Mutating a nanobody against a DUF2135 domain-containing protein

The site on this Methylobacterium DUF2135 domain-containing protein posed a mixed chemical problem. Its strands and loops presented aromatic and aliphatic side chains alongside polar groups, so a binder had to cover greasy surface while replacing the hydrogen bonds those groups would otherwise make with water.

Target sequence: MRTLAAVCLIALLCAGPATAEDFWSGSKSSLKAAAAAGTQALGEYEAAERAASEAWERLPFAARRAMFVSRKAALYGDYERRPSNVFAPGEPLMSYVEPVGFGYRKAGDTYTFEGTIDFAIKKRSGEVLGEQKAFQSYSLSTHARAREFFLNLTLSLSGAPPGDYVLVFTLNDTVRRASAEVEQPFTIQGEAAQTP

Starting nanobody: EVQLVESGGGLVQAGGSLRLSCAASGFTVDGYLMGWYRQAPGKQRVVVASIDRFFPPSYSNSVKGRFTISRDNAKNTVYLQMNSLKPEDTAVYYCAKRPILEVDTTGKDNIYWGQGTQVTVSS

Backbone model:
């Protein structure tokens, strides 16, 4: 939760195989065979990661997942999809969003990705009730091209009347200078359906 | 630097009126969910009224019809007009600033509080 969900499979990369010499200090041929198998598997995994990174560079910047959730996610993938988009008056709207295809700026051995978020609230009829550009920003720097990134978005309003609305987010990747728009329709229900 | 300065509290007899002011600096009030909260001795701080630029103000059931929250963007100030005051309204009243939309990976609330102003309603 405390990371911007930039935690990737770093543990596997940081674990690194024991060096061949470390393996060779133990039992004879069976340890050597295990070490060789482990080294080959890690090499294959790292090659797949490089291929994934190349594929990532070809992705458009987009939101792969965007949904209303019943609680804030603590980690990437730790979402609990809300069963409906119907809210009681005054109930916070919580969303989970996974941006993908965002760019990196490299400085030395660190990689930085960053962006801003705009939002708007509309009636489902299309009437724009208001908007705010570059409402919030994010920036994360790590020694890896982190791909496991997510955002918790919580919308708190003073008191929307019962009705049908659309929450619109625009994610702006400031490194690639690209944007992705997410529309999340929602309904505010009347007092009789409210469970304060 | 963000600051919220409440004023207008004091002692008033039941049935009377007070107007609280929350002068803000370091940000523009119409960009946020602004609110008045109150805390009676030994109790939790609870919301009384809130206002944003998208929807009509919201009120707790205990103050509906008696209290009015308003915003003056030119003065960057939020007000709470309190009419028909009751002894039960006795509390420290706090102005609060919170994001309309929060983006985080931490789960912490980003509420900025003023220092509070005492309202005492005598019977």
């Amino acid at each position: 939760m405390r990371t911007l969900a930039a935690v990737c499979l770093i543990a596997l990369l940081c674990a690194g195989p024991a060096t061949a010499e470390d393996f060779w200090s133990g039992s004879k041929s069976s340890l050597k065979a295990a070490a060789a198998a482990g080294t080959q598997a890690l090499g294959e995994y790292e090659a797949a990661e490089r291929a994934a990174s190349e594929a990532w560079e070809r992705l458009p910047f987009a939101a792969r997942r965007a949904m209303f959730v019943s609680r804030k996610a603590a980690l990437y993938g730790d979402y609990e999809r809300r069963p409906s988009n119907v809210f009681a008056p005054g109930e916070p709207l919580m969303s989970y969003v996974e941006p993908v295809g965002f760019g990196y700026r490299k400085a030395g051995d660190t990689y930085t990705f960053e962006g801003t978020i705009d939002f708007a609230i509309k009636k489902r009829s299309g009437e724009v009730l208001g908007e705010q550009k570059a409402f919030q920003s994010y920036s994360l720097s790590t020694h890896a091209r982190a791909r496991e990134f997510f955002l918790n978005l919580t919308l708190s309003l003073s008191g929307a009347p019962p009705g049908d609305y659309v929450l619109v987010f625009t994610l702006n990747d400031t490194v690639r200078r690209a944007s992705a728009e997410v529309e999340q329709p929602f309904t505010i229900q009347g007092e009789a359906a409210q469970t304060p | 630097e963000v600051q919220l300065v409440e004023s207008g509290g004091g002692l008033v007899q039941a049935g009377g009126s007070l107007r609280l002011s929350c002068a803000a600096s370091g940000f523009t009030v119409d960009g946020y969910l602004m609110g008045w909260y109150r805390q009676a001795p030994g109790k939790q701080r609870v919301v009384v009224a809130s206002i944003d630029r998208f929807f009509p103000p919201s009120y707790s059931n205990s103050v509906k019809g008696r209290f009015t929250i308003s915003r003056d963007n030119a003065k960057n100030t939020v007000y709470l007009q309190m009419n028909s005051l009751k002894p039960e309204d006795t509390a420290v009243y706090y102005c609060a600033k919170r994001p309309i939309l929060e983006v985080d990976t931490t789960g912490k609330d980003n509420i900025y509080w003023g220092q509070g102003t005492q309202v005492t309603v005598s019977s």

All structures and binding outcomes here were computed, and none was measured. Numbering is sequential along each chain and follows no antibody scheme.

In the starting design, which served as the first lead, CDR3 paired its backbone with target residues Asn152 to Ser156, while CDR2 lay against the loop around target Ser158.

1. Mutating CDR2 Asp52 to Asn was predicted to be neutral. The amide kept the hydrogen bond to the backbone of target Ser158 but lost the one to its hydroxyl. Binder Ser50 picked up that hydroxyl, perhaps compensating. The starting design remained the current lead.

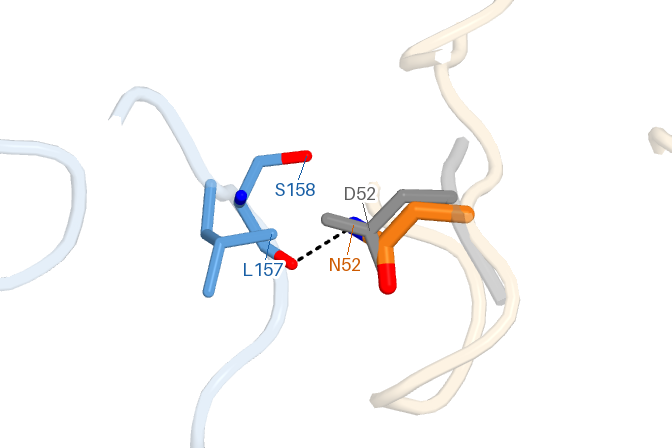
Asp52 to Asn, with the old side chain gray, the new one orange, and target Leu157 and Ser158 blue. Here and below, any dashes link polar atoms that lie close in one sampled model; the text counts only contacts that most of the models share.

2. With CDR2 Ser58 changed to Glu, computed binding went down. Serine had rested against target Ser158 and hydrogen-bonded to its backbone. The variant could not be placed reliably, so crowding by the longer, charged side chain was only a possible cause.

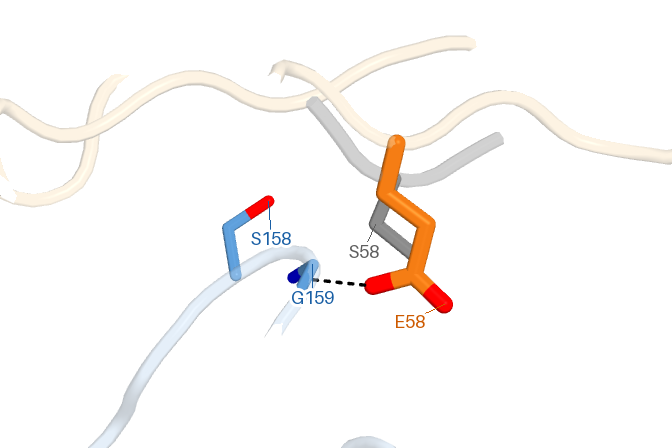
Ser58 to Glu, with target Ser158 and Gly159.

3. Changing CDR3 Glu102 to Asp was predicted to be strongly beneficial. Both residues paired backbone to backbone with target Thr154, and the differences lay elsewhere. Binder Pro56 gained a backbone bond with target Gly159, binder Thr105 met target Phe149, and binder Asp104 bonded to target Asn152 through its side chain, although binder Val103 lost some contacts. The shorter acid may have let the loop settle better. This variant became the current lead.

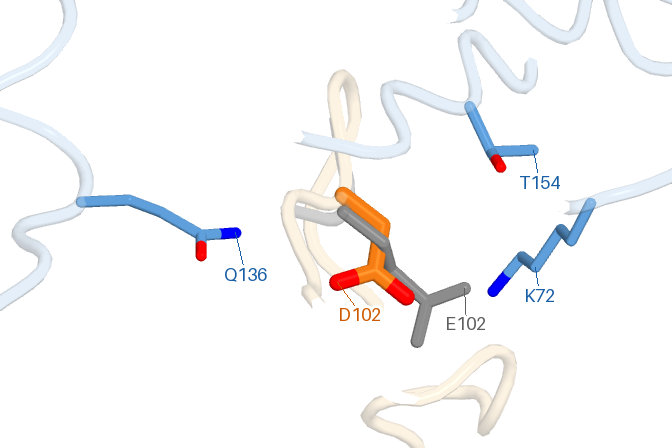
Glu102 to Asp, with target Lys72, Gln136 and Thr154.

4. On this background, Asp52 to Asn left computed binding about level, and the current lead stood. The bond to the target Ser158 backbone survived, while the hydroxyl again passed to binder Ser50. Binder Pro56 lost its bonds to that loop at no evident cost. A charge at position 52 appeared dispensable.

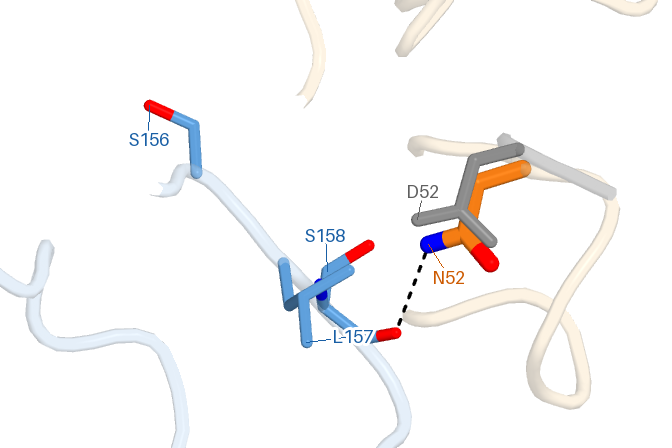
Asp52 to Asn, with target Ser156, Leu157 and Ser158.

5. CDR3 Ile100 to Arg was predicted to be strongly deleterious. Isoleucine had covered target Phe119 while its backbone paired with target Ser156. No dependable model of the complex emerged, but a long cation probably suited that hydrophobic spot poorly.

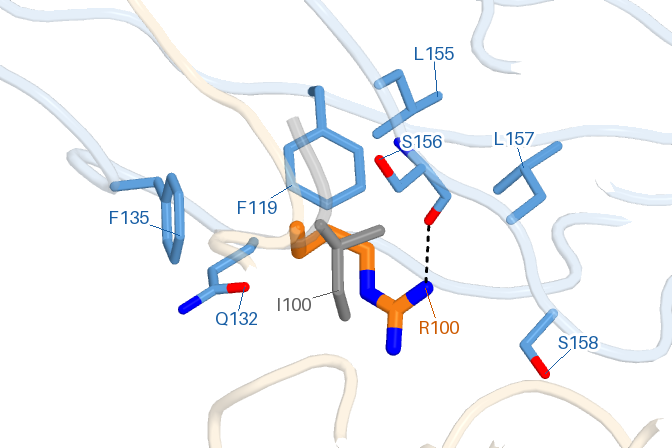
Ile100 to Arg, with target residues including Phe119 and Ser156.

6. Mutating binder Asp102 to Leu sent computed binding sharply down. Backbone pairing with target Thr154 persisted, but binder Val103 left target Phe135, binder Pro56 lost its bond with target Gly159, and hydrogen bonds around target Ser158 rearranged. This side chain seemed to influence how the wider interface sat.

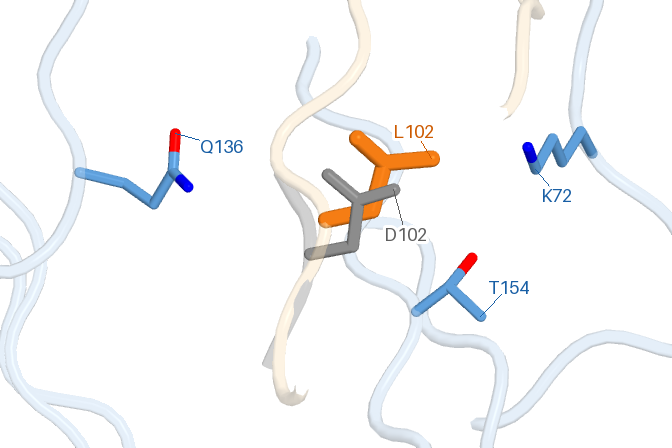
Asp102 to Leu, with target Lys72, Gln136 and Thr154.

7. CDR3 Leu101 to Ile was predicted to be deleterious. Leucine had nestled among target Phe119, Phe135, Leu153, Thr154, Leu155 and Leu167, with its backbone bonded to target Gln136. Isoleucine lost that bond and the Thr154 and Leu167 contacts, suggesting that branching nearer the backbone fitted this pocket less well.

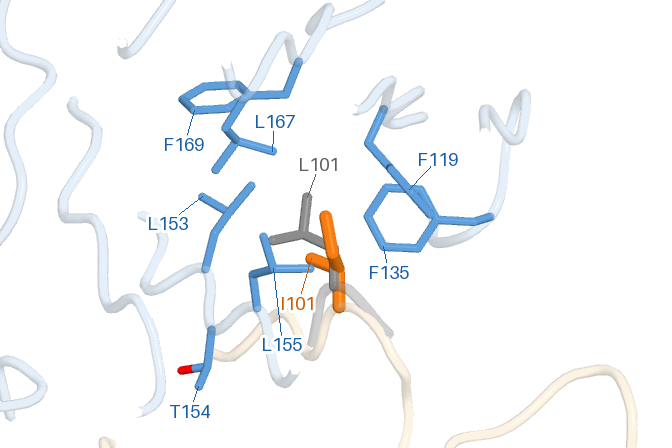
Leu101 to Ile, with target residues including Phe119, Thr154 and Leu167.

8. When CDR3 Arg98 was changed to His, computed binding went down steeply. Arginine had only grazed target Ser156, and the variant's placement was uncertain, so the contacts did not explain the loss. A role in supporting the loop's shape was one possibility.

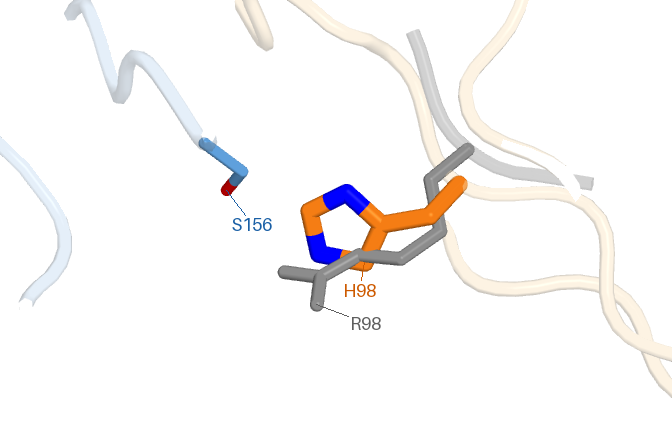
Arg98 to His, with target Ser156.

9. CDR3 Lys108 to Trp was predicted to be highly deleterious. Lysine had hydrogen-bonded to target Lys72 through its own backbone. The bulky indole may have disturbed this end of the loop, though there was no trustworthy structure to show it.

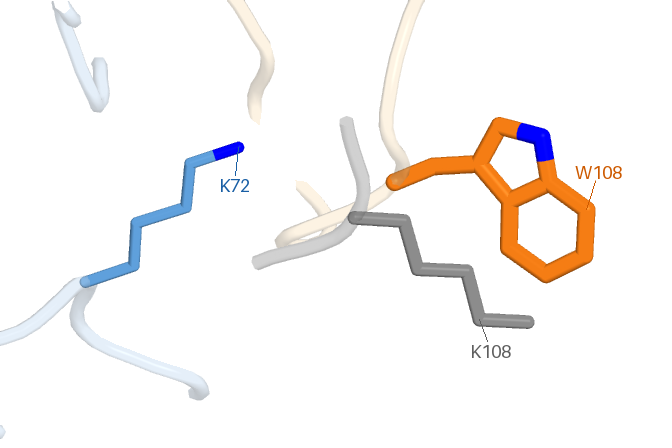
Lys108 to Trp, with target Lys72.

10. Changing binder Lys108 to Glu lowered computed binding. Despite its complementary charge, glutamate merely brushed target Lys72, and the backbone bond disappeared. Binder Pro56 and Ser58 also lost hydrogen bonds to the target. Lysine may have mattered mainly by positioning the backbone.

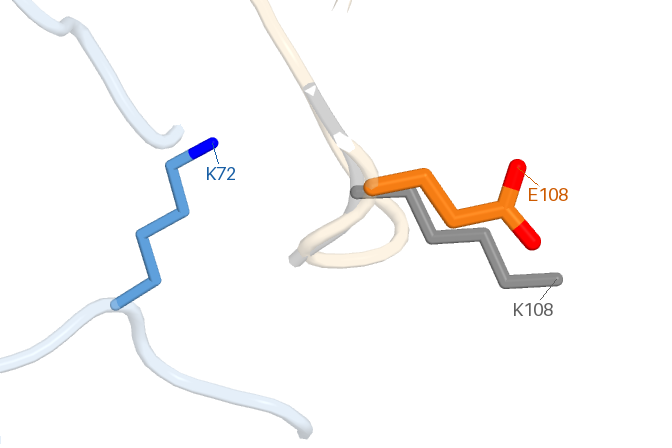
Lys108 to Glu, with target Lys72.

11. Binder Leu101 to Met was predicted to be deleterious. Methionine reached the same pocket residues as leucine but, like isoleucine, lost the backbone bond to target Gln136. Bonds from binder Asp104 to target Asn152 and from binder Lys108 to target Lys72 also went. Filling the pocket was apparently insufficient without leucine's shape.

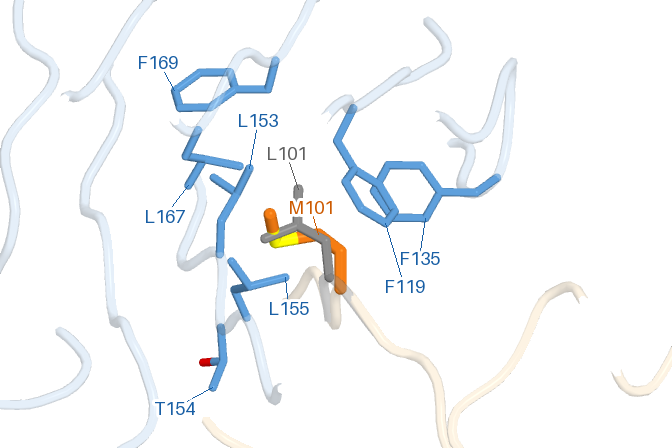
Leu101 to Met, with target residues including Phe119, Phe135 and Leu153.

12. With CDR3 Val103 mutated to Ile, computed binding went far down. Isoleucine kept target Ile117 and Gln136 but traded target Phe135 and Leu151 for Tyr138 and Leu153. Hydrogen bonds around target Ser158 were reshuffled too, so the extra carbon may have nudged the nanobody out of position.

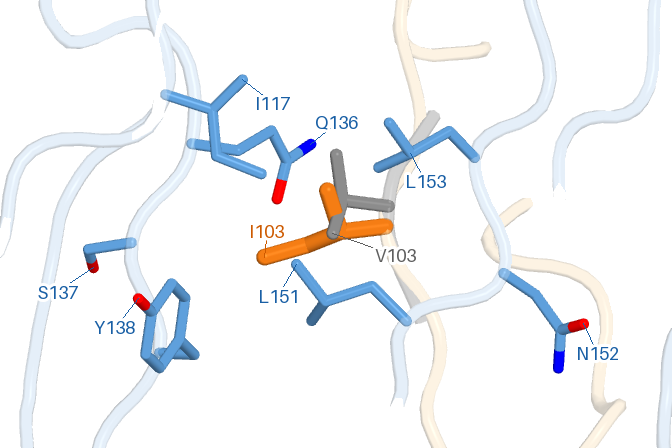
Val103 to Ile, with target residues including Ile117, Tyr138 and Leu151.

13. Binder Leu101 to Arg was predicted to be severely deleterious. The variant had no reliable bound arrangement. Given the phenylalanines and leucines that the target had placed around this position, the cost of burying a charge was a likely reason.

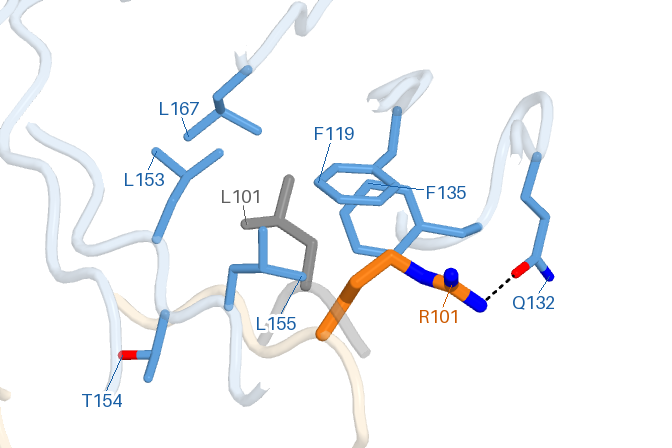
Leu101 to Arg, with target residues including Phe119, Phe135 and Leu155.

14. Mutating CDR3 Pro99 to Ala sent computed binding up. Proline had made only glancing contact with target Gln136, whereas alanine sat against target Phe135, and binder Val103 regained target Leu153. Removing the ring may have freed the backbone to fit the hydrophobic surface. This variant, still carrying Asp102, became the current lead.

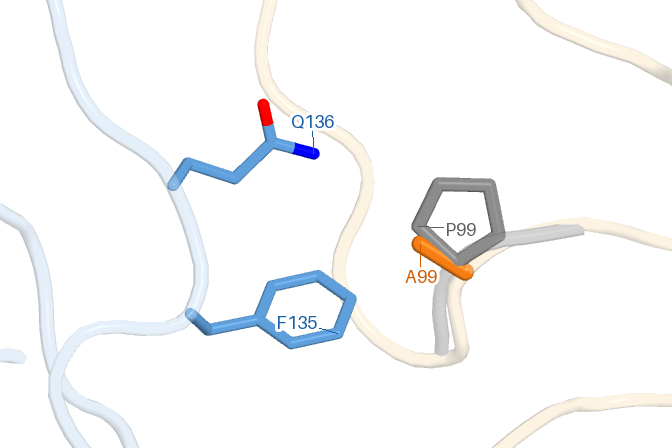
Pro99 to Ala, with target Phe135 and Gln136.

15. Binder Asp52 to Glu was predicted to be beneficial. In the current lead, aspartate bonded only to the backbone of target Ser158; glutamate also reached the hydroxyl and pressed against the residue. Since asparagine had shed similar contacts without penalty, the gain may have reflected better geometry from the longer side chain. The mutation was carried forward.

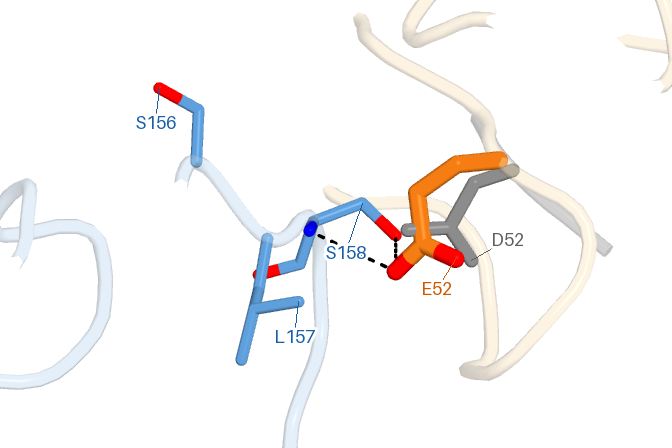
Asp52 to Glu, with target Ser156, Leu157 and Ser158.

16. With Ala99 and Glu52 in place, binder Asp102 to Leu drove computed binding sharply down. Pairing with target Thr154 again held, but binder Glu52 lost its hydroxyl bond and packing with target Ser158, and binder Gly31 lost its bond to target Gln132. As before, the effect appeared indirect.

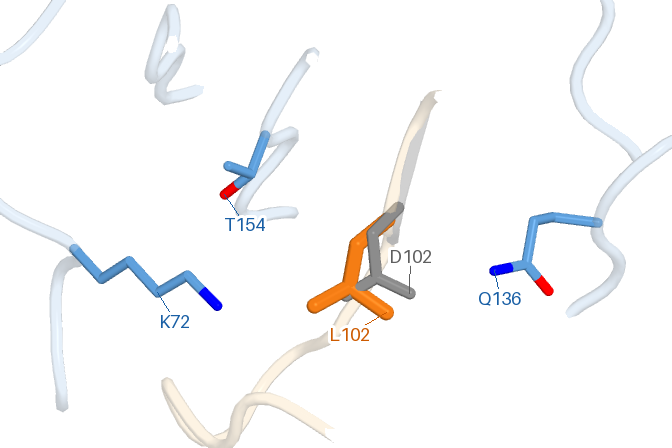
Asp102 to Leu, with target Lys72, Gln136 and Thr154.

The best design was variant 15, which combined Asp52 to Glu, Pro99 to Ala and Glu102 to Asp. Its predicted binding was far better than the starting nanobody's, and its interface was modelled with confidence.

Final sequence: EVQLVESGGGLVQAGGSLRLSCAASGFTVDGYLMGWYRQAPGKQRVVVASIERFFPPSYSNSVKGRFTISRDNAKNTVYLQMNSLKPEDTAVYYCAKRAILDVDTTGKDNIYWGQGTQVTVSS

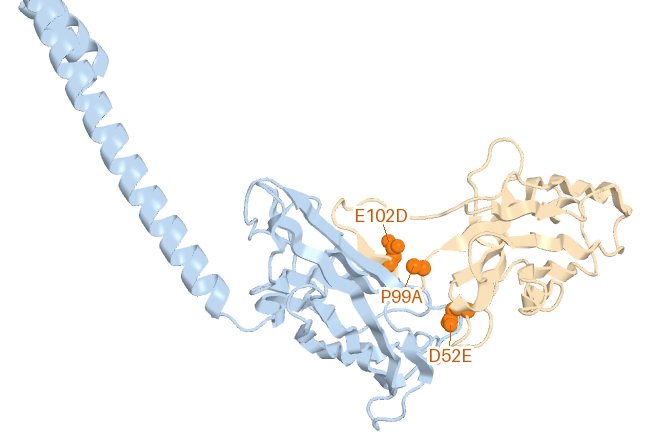
The final complex, with the target pale blue, the binder pale orange, and binder Glu52, Ala99 and Asp102 as orange spheres.

Overall, the predictions favored a CDR3 that paired its backbone with target Asn152, Thr154 and Ser156 while fitting Ile100, Leu101 and Val103 against the neighboring hydrophobic surface. Around this core they preferred a small alanine at binder position 99, a short acid at 102, and the original Arg98 and Lys108. Binder Asp104 and Asp109 formed salt bridges with target Lys72.

In CDR2, the predictions favored Glu52 and a compact Ser58 beside target Ser158. Binder Phe54 and Phe55 supplied aromatic packing, although neither was varied. The changes to avoid, by these predictions, were arginine at binder position 100 or 101, leucine at 102, glutamate at 58, and even conservative hydrophobic swaps at 101 and 103, where exact shape seemed to matter.